Engineer: The target is a retrotransposon gag domain-containing protein from Eumetazoa. The site is a mostly helical surface, and our binder is a 90-residue minibinder.

Target sequence: MDTFKPPGEMRFAIGNVAENWKSWVQKFKNFMLASEKNSKPENVKIAILLNLLGDEGVASYNTFKKTEGEQLEEVLKCFEEHCNPHQNIVFERYKFFSCKQREGQTFDNYLTQLKTLVTTCDFGDQQESLIRDRIVLGINDSSLQERMPREPSLNL

Starting binder: SREARALRAMISMLLQSIRETKRTIRSLERKARERGGEEREFYEEKISFYRGVVEFFLEVVEEYLERLRRRGERRIYEEMRRRLEEVRRQ

Here is the predicted structure of the unmutated complex.
């Protein structure tokens, strides 16, 4: 019976995530080679990867754009980019600048959403001022403001 | 005015974000040229997405510039328009 030690748990939230990924994926590749899994169909190899990564990895994988005939190496590259803070910053900024108050969304809920989004945008010392400015620009759309249910205390 | 200052600040940050995203695109383009096959296609897909993000940021900048123009903020409008053209050339 050929039993080989799989890699341990990948830590997506603790420490230097880019380095954690580099270390984990090396152990994964060694495991696949030693257990002779490299000849399996690509979908089977991806399933092995996701099983070894666990729930955090599956959650991340579900955020990736997928195509028919997905290859293991493509999925590994998506994880590498996902673990790279520089790449995440572009997407986080896109989310921040595209975030508009929805029909029926309370002002407090919208403010909370903006405060959450801004924390991952790498805006440095400008986070609070950017939230304030984003709100000022949204509030000045007077036709929408008059129709929104709102609970009021804007503490800026 | 308060709105004019907010528009200027937002345009400035968007322009900086565009510059930084363009640098990221150039880095990815270099990586793509060093690879072939499926690995190259992966980088090219990422580049395509980031170009879409740049286009979105440019659209928001244009909207904010139009707000400045409608408010009669000629001086700030011209300053920000000039900075936008500099960013487009980079």
């Amino acid at each position: 019976m050929d039993t080989f030690k799989p890699p341990g748990e990948m830590r997506f939230a603790i420490g230097n995530v880019a380095e954690n990924w580099k270390s984990w994926v090396q152990k994964f590749k060694n495991f696949m080679l030693a257990s002779e899994k490299n000849s399996k169909p690509e979908n089977v190899k991806i399933a092995i990867l996701l099983n070894l990564l666990g729930d955090e990895g599956v959650a991340s994988y579900n955020t990736f754009k997928k195509t028919e005939g997905e290859q293991l190496e493509e999925v590994l590259k998506c994880f590498e980019e996902h673990c790279n803070p520089h790449q995440n910053i572009v997407f986080e900024r896109y989310k921040f600048f595209s975030c508009k108050q929805r029909e029926g969304q309370t002002f407090d809920n919208y403010l909370t959403q903006l405060k959450t989004l801004v924390t991952t945008c790498d805006f440095g010392d400008q986070q609070e001022s950017l939230i304030r400015d984003r709100i000022v620009l949204g509030i000045n759309d007077s036709s929408l403001q008059e129709r929104m249910p709102r609970e009021p205390s804007l503490n800026l | 005015s308060r709105e004019a200052r907010a528009l200027r600040a937002m345009i400035s940050m968007l322009l900086q974000s565009i510059r930084e995203t363009k640098r990221t695109i150039r880095s990815l383009e270099r990586k793509a040229r060093e690879r072939g096959g499926e690995e190259r296609e992966f980088y090219e897909e990422k580049i395509s997405f980031y170009r879409g993000v740049v286009e979105f940021f440019l659209e928001v900048v244009e909207e904010y510039l139009e707000r400045l123009r409608r408010r009669g903020e000629r001086r700030i409008y011209e300053e920000m328009r000039r900075r936008l053209e500099e960013v487009r050339r980079q």

Analyst: All the structures and outcomes we discuss are computed, with nothing measured in a lab. Each mutant is compared with the baseline, the best design so far.

Engineer: Binder Y64, on helix 2, rests against target L137. What does Y64A do?

Analyst: It ranks far worse, with no reliable pose. Alanine is probably too short to cover that leucine.

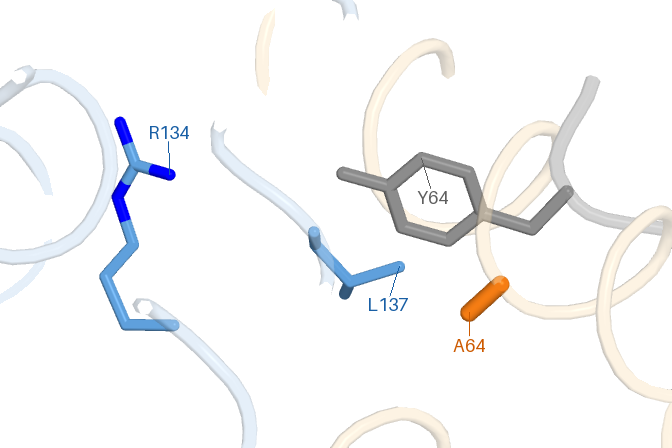
Y64A near target R134 and L137, with the old side chain gray, the new one orange and target residues blue. Each close-up shows one of several predicted models, with close polar atoms joined by dashes; the discussion ignores those that don't recur across predictions.

Engineer: On helix 1, L14 touches target F97. How about L14V?

Analyst: Computed binding goes down. Valine still meets F97, but the binder shifts and its A6 loses target D133, V136 and L137. Leucine's length may set the spacing.

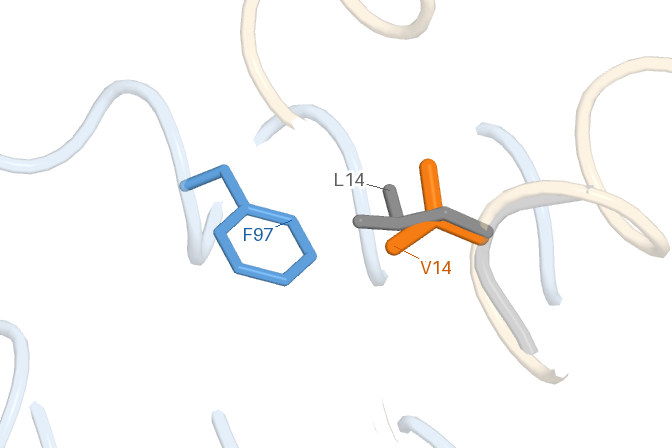
L14V beside target F97, with the old binder laid onto the new pose.

Engineer: S17 only grazes target R93, F97 and F123. And S17K?

Analyst: That comes out far behind in the prediction, without a dependable pose. A long, positive side chain may be crowded there and repelled by R93.

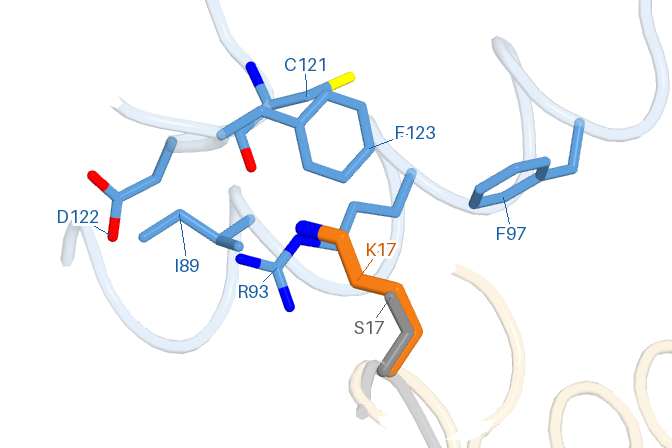
S17K laid onto the earlier pose, near target R93, F97 and F123.

Engineer: What about S17W at the same spot?

Analyst: It ranks worse, and its placement is uncertain. Tryptophan is uncharged, so bulk seems to be the shared problem.

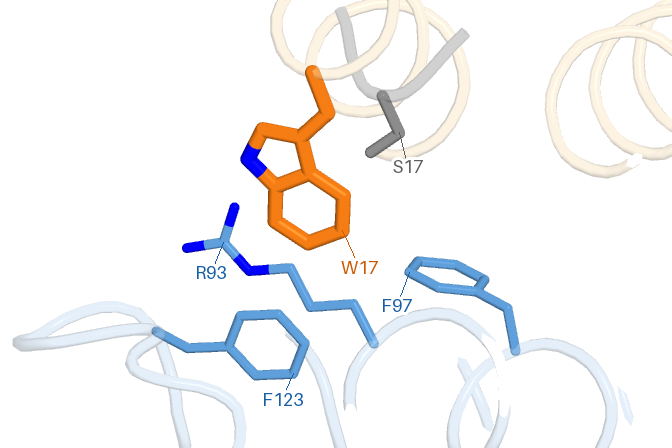
S17W with target R93, F97 and F123.

Engineer: K46 brushes target E81 and Q87. How does K46Y fare?

Analyst: The calculation disfavors it. In a shifted pose, tyrosine meets target I14 and P152 and hydrogen-bonds to the G15 backbone. Binder A6 and M13 lose contacts, which may outweigh those gains.

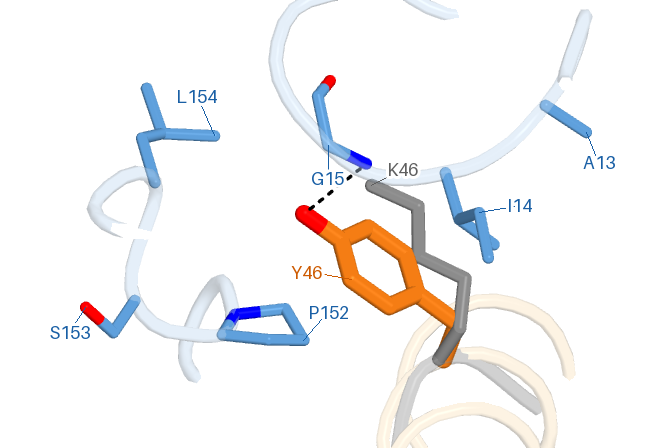
K46Y near target I14, G15 and P152, with the old binder laid onto the new pose.

Engineer: Back to L14, against target F97. What does L14M give?

Analyst: It is predicted to be deleterious. Methionine keeps F97, but binder F57 loses target R93, hinting that leucine's shape supports the neighboring packing.

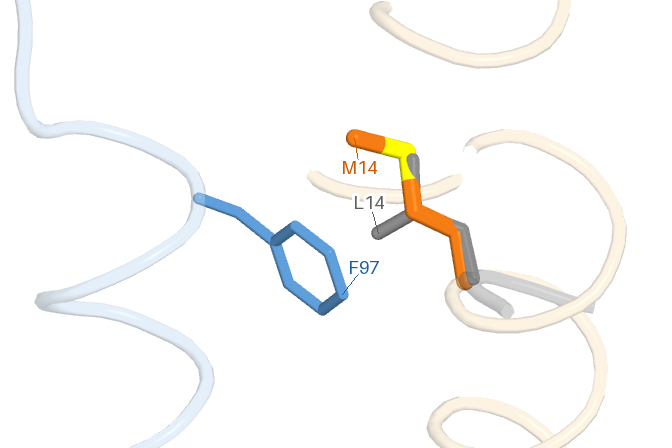
L14M beside target F97.

Engineer: A6 sits against target D133, V136 and L137. What happens with A6V?

Analyst: Computed binding drops sharply, and no clear pose emerges. Valine branches right beside the backbone, where there may be little room.

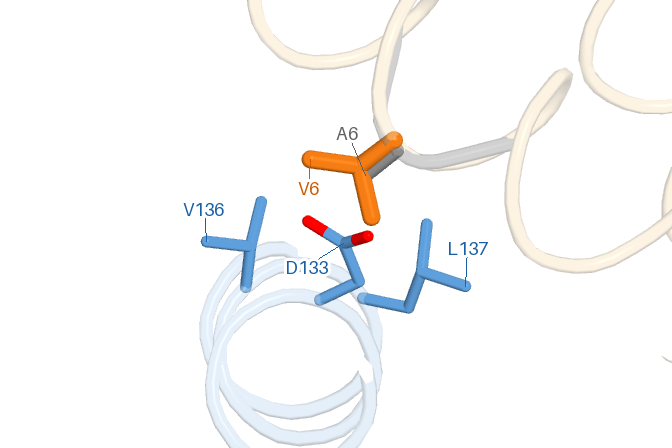
A6V laid onto the earlier pose, near target D133, V136 and L137.

Engineer: F57 contacts target R93, Y94 and F97. And the F57L swap?

Analyst: It ranks far worse and cannot be placed reliably. Leucine is hydrophobic too, but probably cannot replace a flat ring among aromatic neighbors.

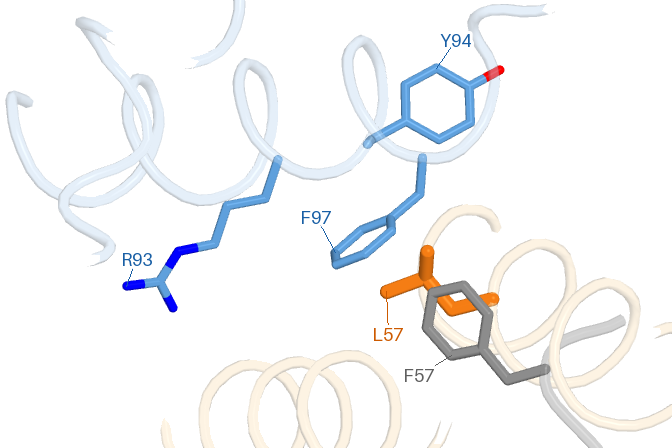
F57L with target R93, Y94 and F97.

Engineer: What does A6R do at the alanine facing target D133, V136 and L137?

Analyst: It is predicted to be about neutral, so the baseline stays. The pose shifts, with arginine touching target S129 and forming a salt bridge to D133, while binder L7 and M10 lose contacts. Unlike valine, arginine may bend its bulk away, leaving gains and losses balanced.

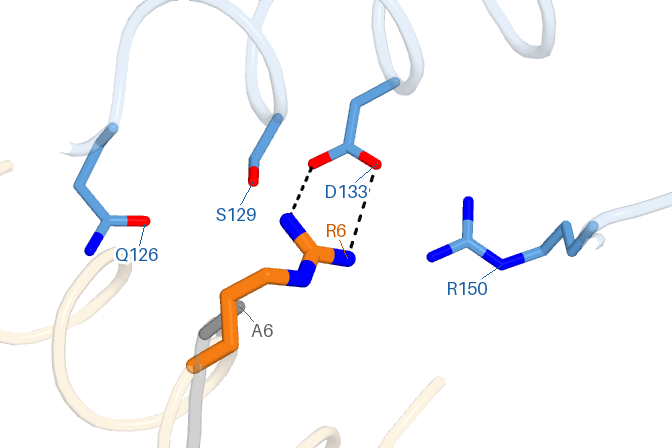
A6R near target S129 and D133, with the old binder laid onto the new pose.

Engineer: R67 hydrogen-bonds to the backbone of target L137. How about R67N?

Analyst: This mutant falls behind in the prediction and has no trustworthy pose. Asparagine can donate a hydrogen bond but likely lacks the reach.

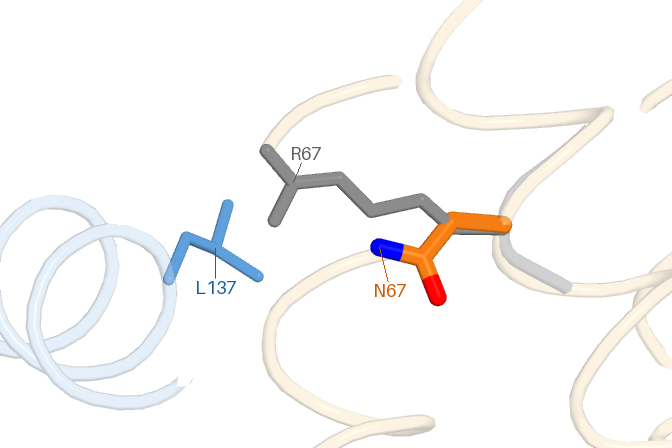
R67N laid onto the earlier pose, near target L137.

Engineer: And L14Y, at the leucine touching target F97?

Analyst: The calculation strongly disfavors it, leaving the pose unresolved. With valine and methionine also behind, the space seems fitted to leucine.

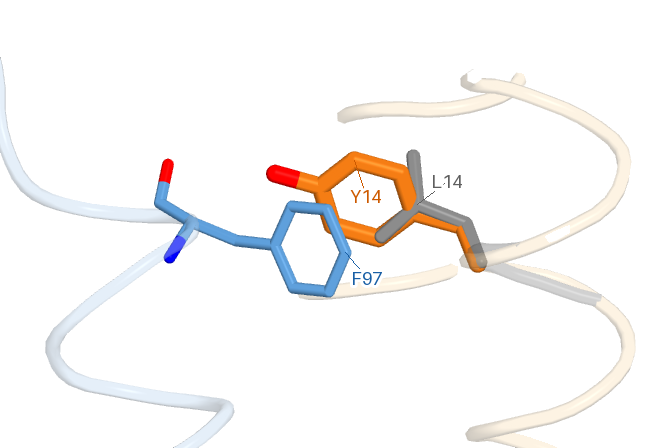
L14Y laid onto the earlier pose, beside target F97.

Engineer: R2 just skims target V136. What comes of R2Y?

Analyst: It ranks worse. Tyrosine settles against V136, but the binder moves and its A6, M13 and V53 lose contacts. A gain at the tip may be unseating the rest.

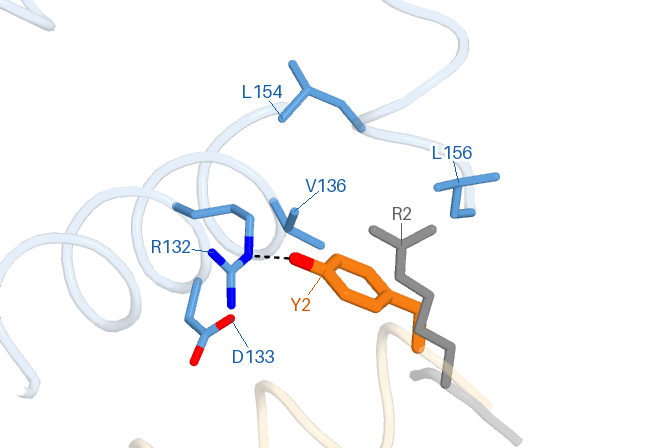
R2Y near target D133, V136 and L156.

Engineer: What about F57V, replacing the ring against target R93, Y94 and F97?

Analyst: Computed binding falls steeply, with no settled pose. As with leucine, a smaller aliphatic group apparently cannot fill the ring's place.

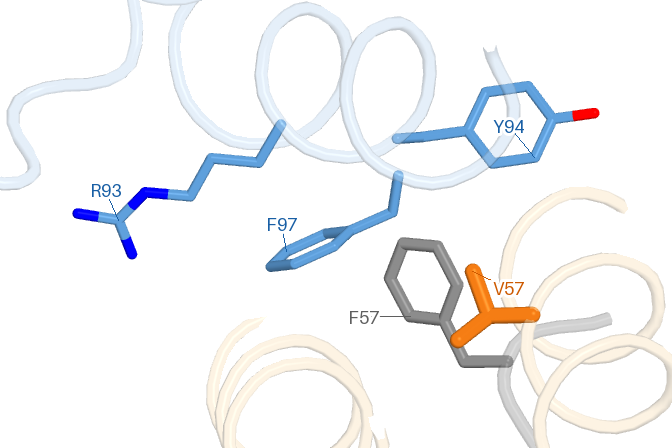
F57V with target R93, Y94 and F97.

Engineer: T24 touches target H86, while Y50 contacts target Q87 and V90 and hydrogen-bonds to the Q87 backbone. What do T24I and Y50F do together?

Analyst: The pair ranks better and becomes the baseline. I24 spans target H86, Q87 and V90, and F50 keeps its packing without the hydrogen bond. As the pose shifts, binder E20 trades its salt bridge with target R93 for a hydrogen bond to H86. More nonpolar coverage may help, though neither swap can be credited alone.

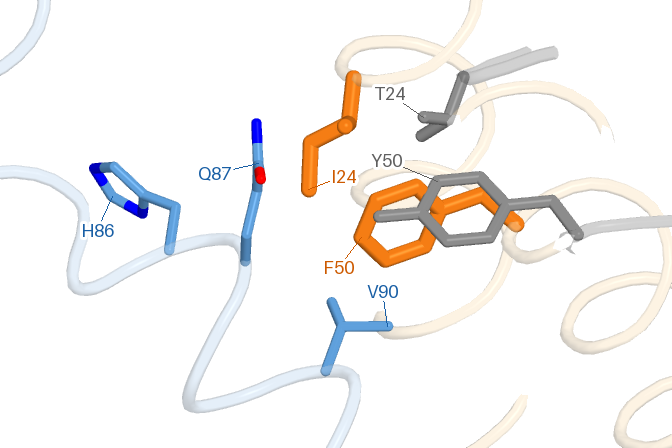
T24I and Y50F with target H86, Q87 and V90.

Engineer: V60 has no consistent contact with the target. How does V60E fare?

Analyst: Computed binding goes up, and the swap is kept. Glutamate forms a salt bridge with target K100, likely supplying reach and charge that valine lacks.

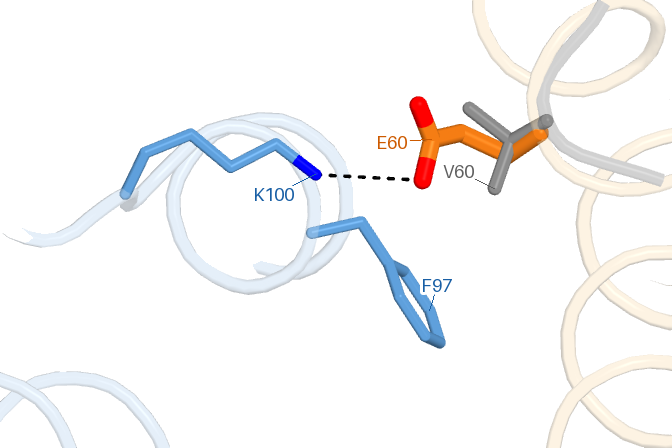
V60E near target F97 and K100, with the old binder laid onto the new pose.

Engineer: E39, early in helix 2, has no regular target partner. And E39L?

Analyst: It comes out ahead in the prediction and joins the baseline. Leucine lies against target E74, and binder K31 pairs with target E81. Binder R35 also meets target K77, despite their like charges. Removing a negative charge near E74 plausibly lets this end settle closer.

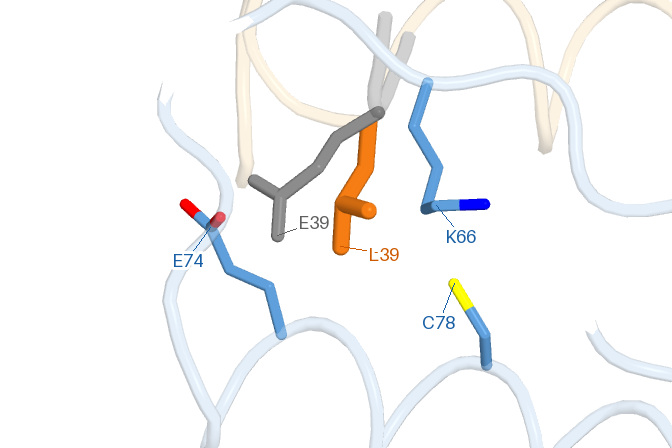
E39L near target E74 and C78, with the old binder laid onto the new pose.

Engineer: F42 now nestles against target F64, C78 and E81. What does F42R do?

Analyst: The mutant ranks worse and is dropped. Arginine keeps F64 and hydrogen-bonds to the target's T63 backbone, but binder R35, E38 and L39 lose their packing around target E74 and K77. The nonpolar ring probably anchors this end.

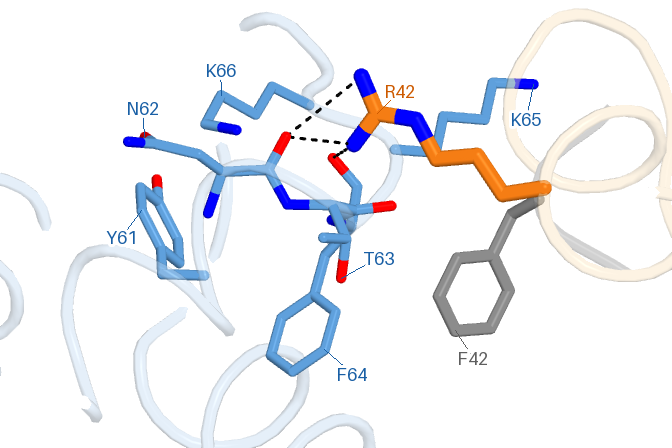
F42R near target T63 and F64, with the old binder laid onto the new pose.

Engineer: In the binder's loop, E38 touches the like-charged target E74. How about E38G?

Analyst: That swap is predicted to be beneficial and is carried forward. Glycine's backbone hydrogen-bonds to E74. Relief of repulsion is a likely reason, perhaps helped by an easier turn.

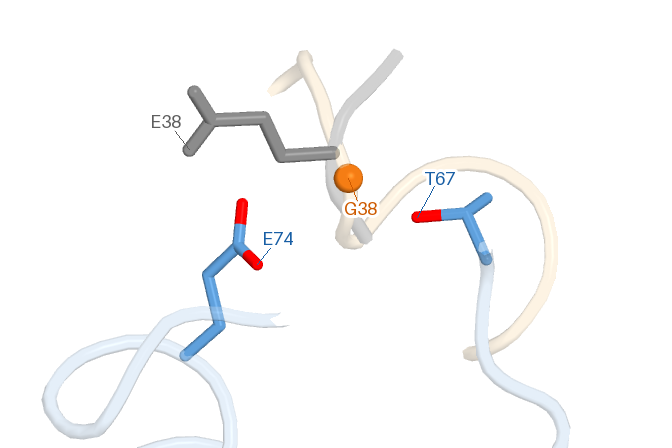
E38G with target T67 and E74.

Engineer: Which design is best overall?

Analyst: The one carrying T24I, E38G, E39L, Y50F and V60E. It ranks far better than the start and has a confidently predicted interface.

Final binder: SREARALRAMISMLLQSIRETKRIIRSLERKARERGGGLREFYEEKISFFRGVVEFFLEEVEEYLERLRRRGERRIYEEMRRRLEEVRRQ

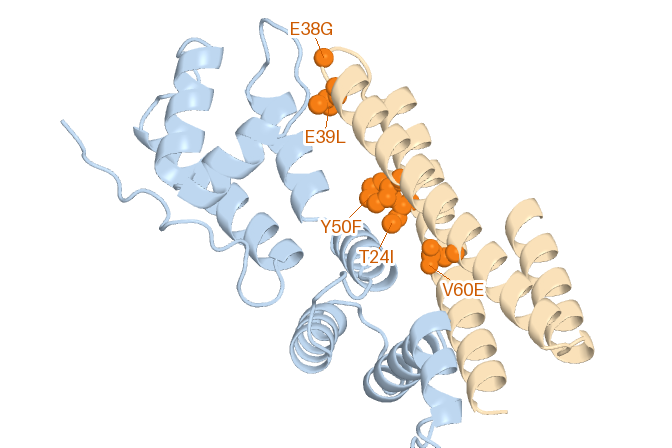
The final complex, with the target pale blue, the binder pale orange and side chains that differ from the start as orange spheres.

Engineer: So what does this target want from a binder?

Analyst: The predictions favor a closely fitted hydrophobic center around target Y94 and F97, built from binder M10, M13, L14, F56 and F57. Position 14 prefers leucine, 57 an aromatic ring, and nearby 17 a small serine. At target L137, they favor keeping binder Y64 and the long hydrogen-bond donor R67.

Farther along, they favor nonpolar I24 and F50 together over target V90, and F42 against target F64 and C78. Charges should suit their neighbors, with E60 facing target K100 and uncharged G38 and L39 beside target E74. The predictions argue against valine at 6, bulk at 17, arginine at 42, and tyrosines at 2 or 46 that gain contacts at the expense of existing ones.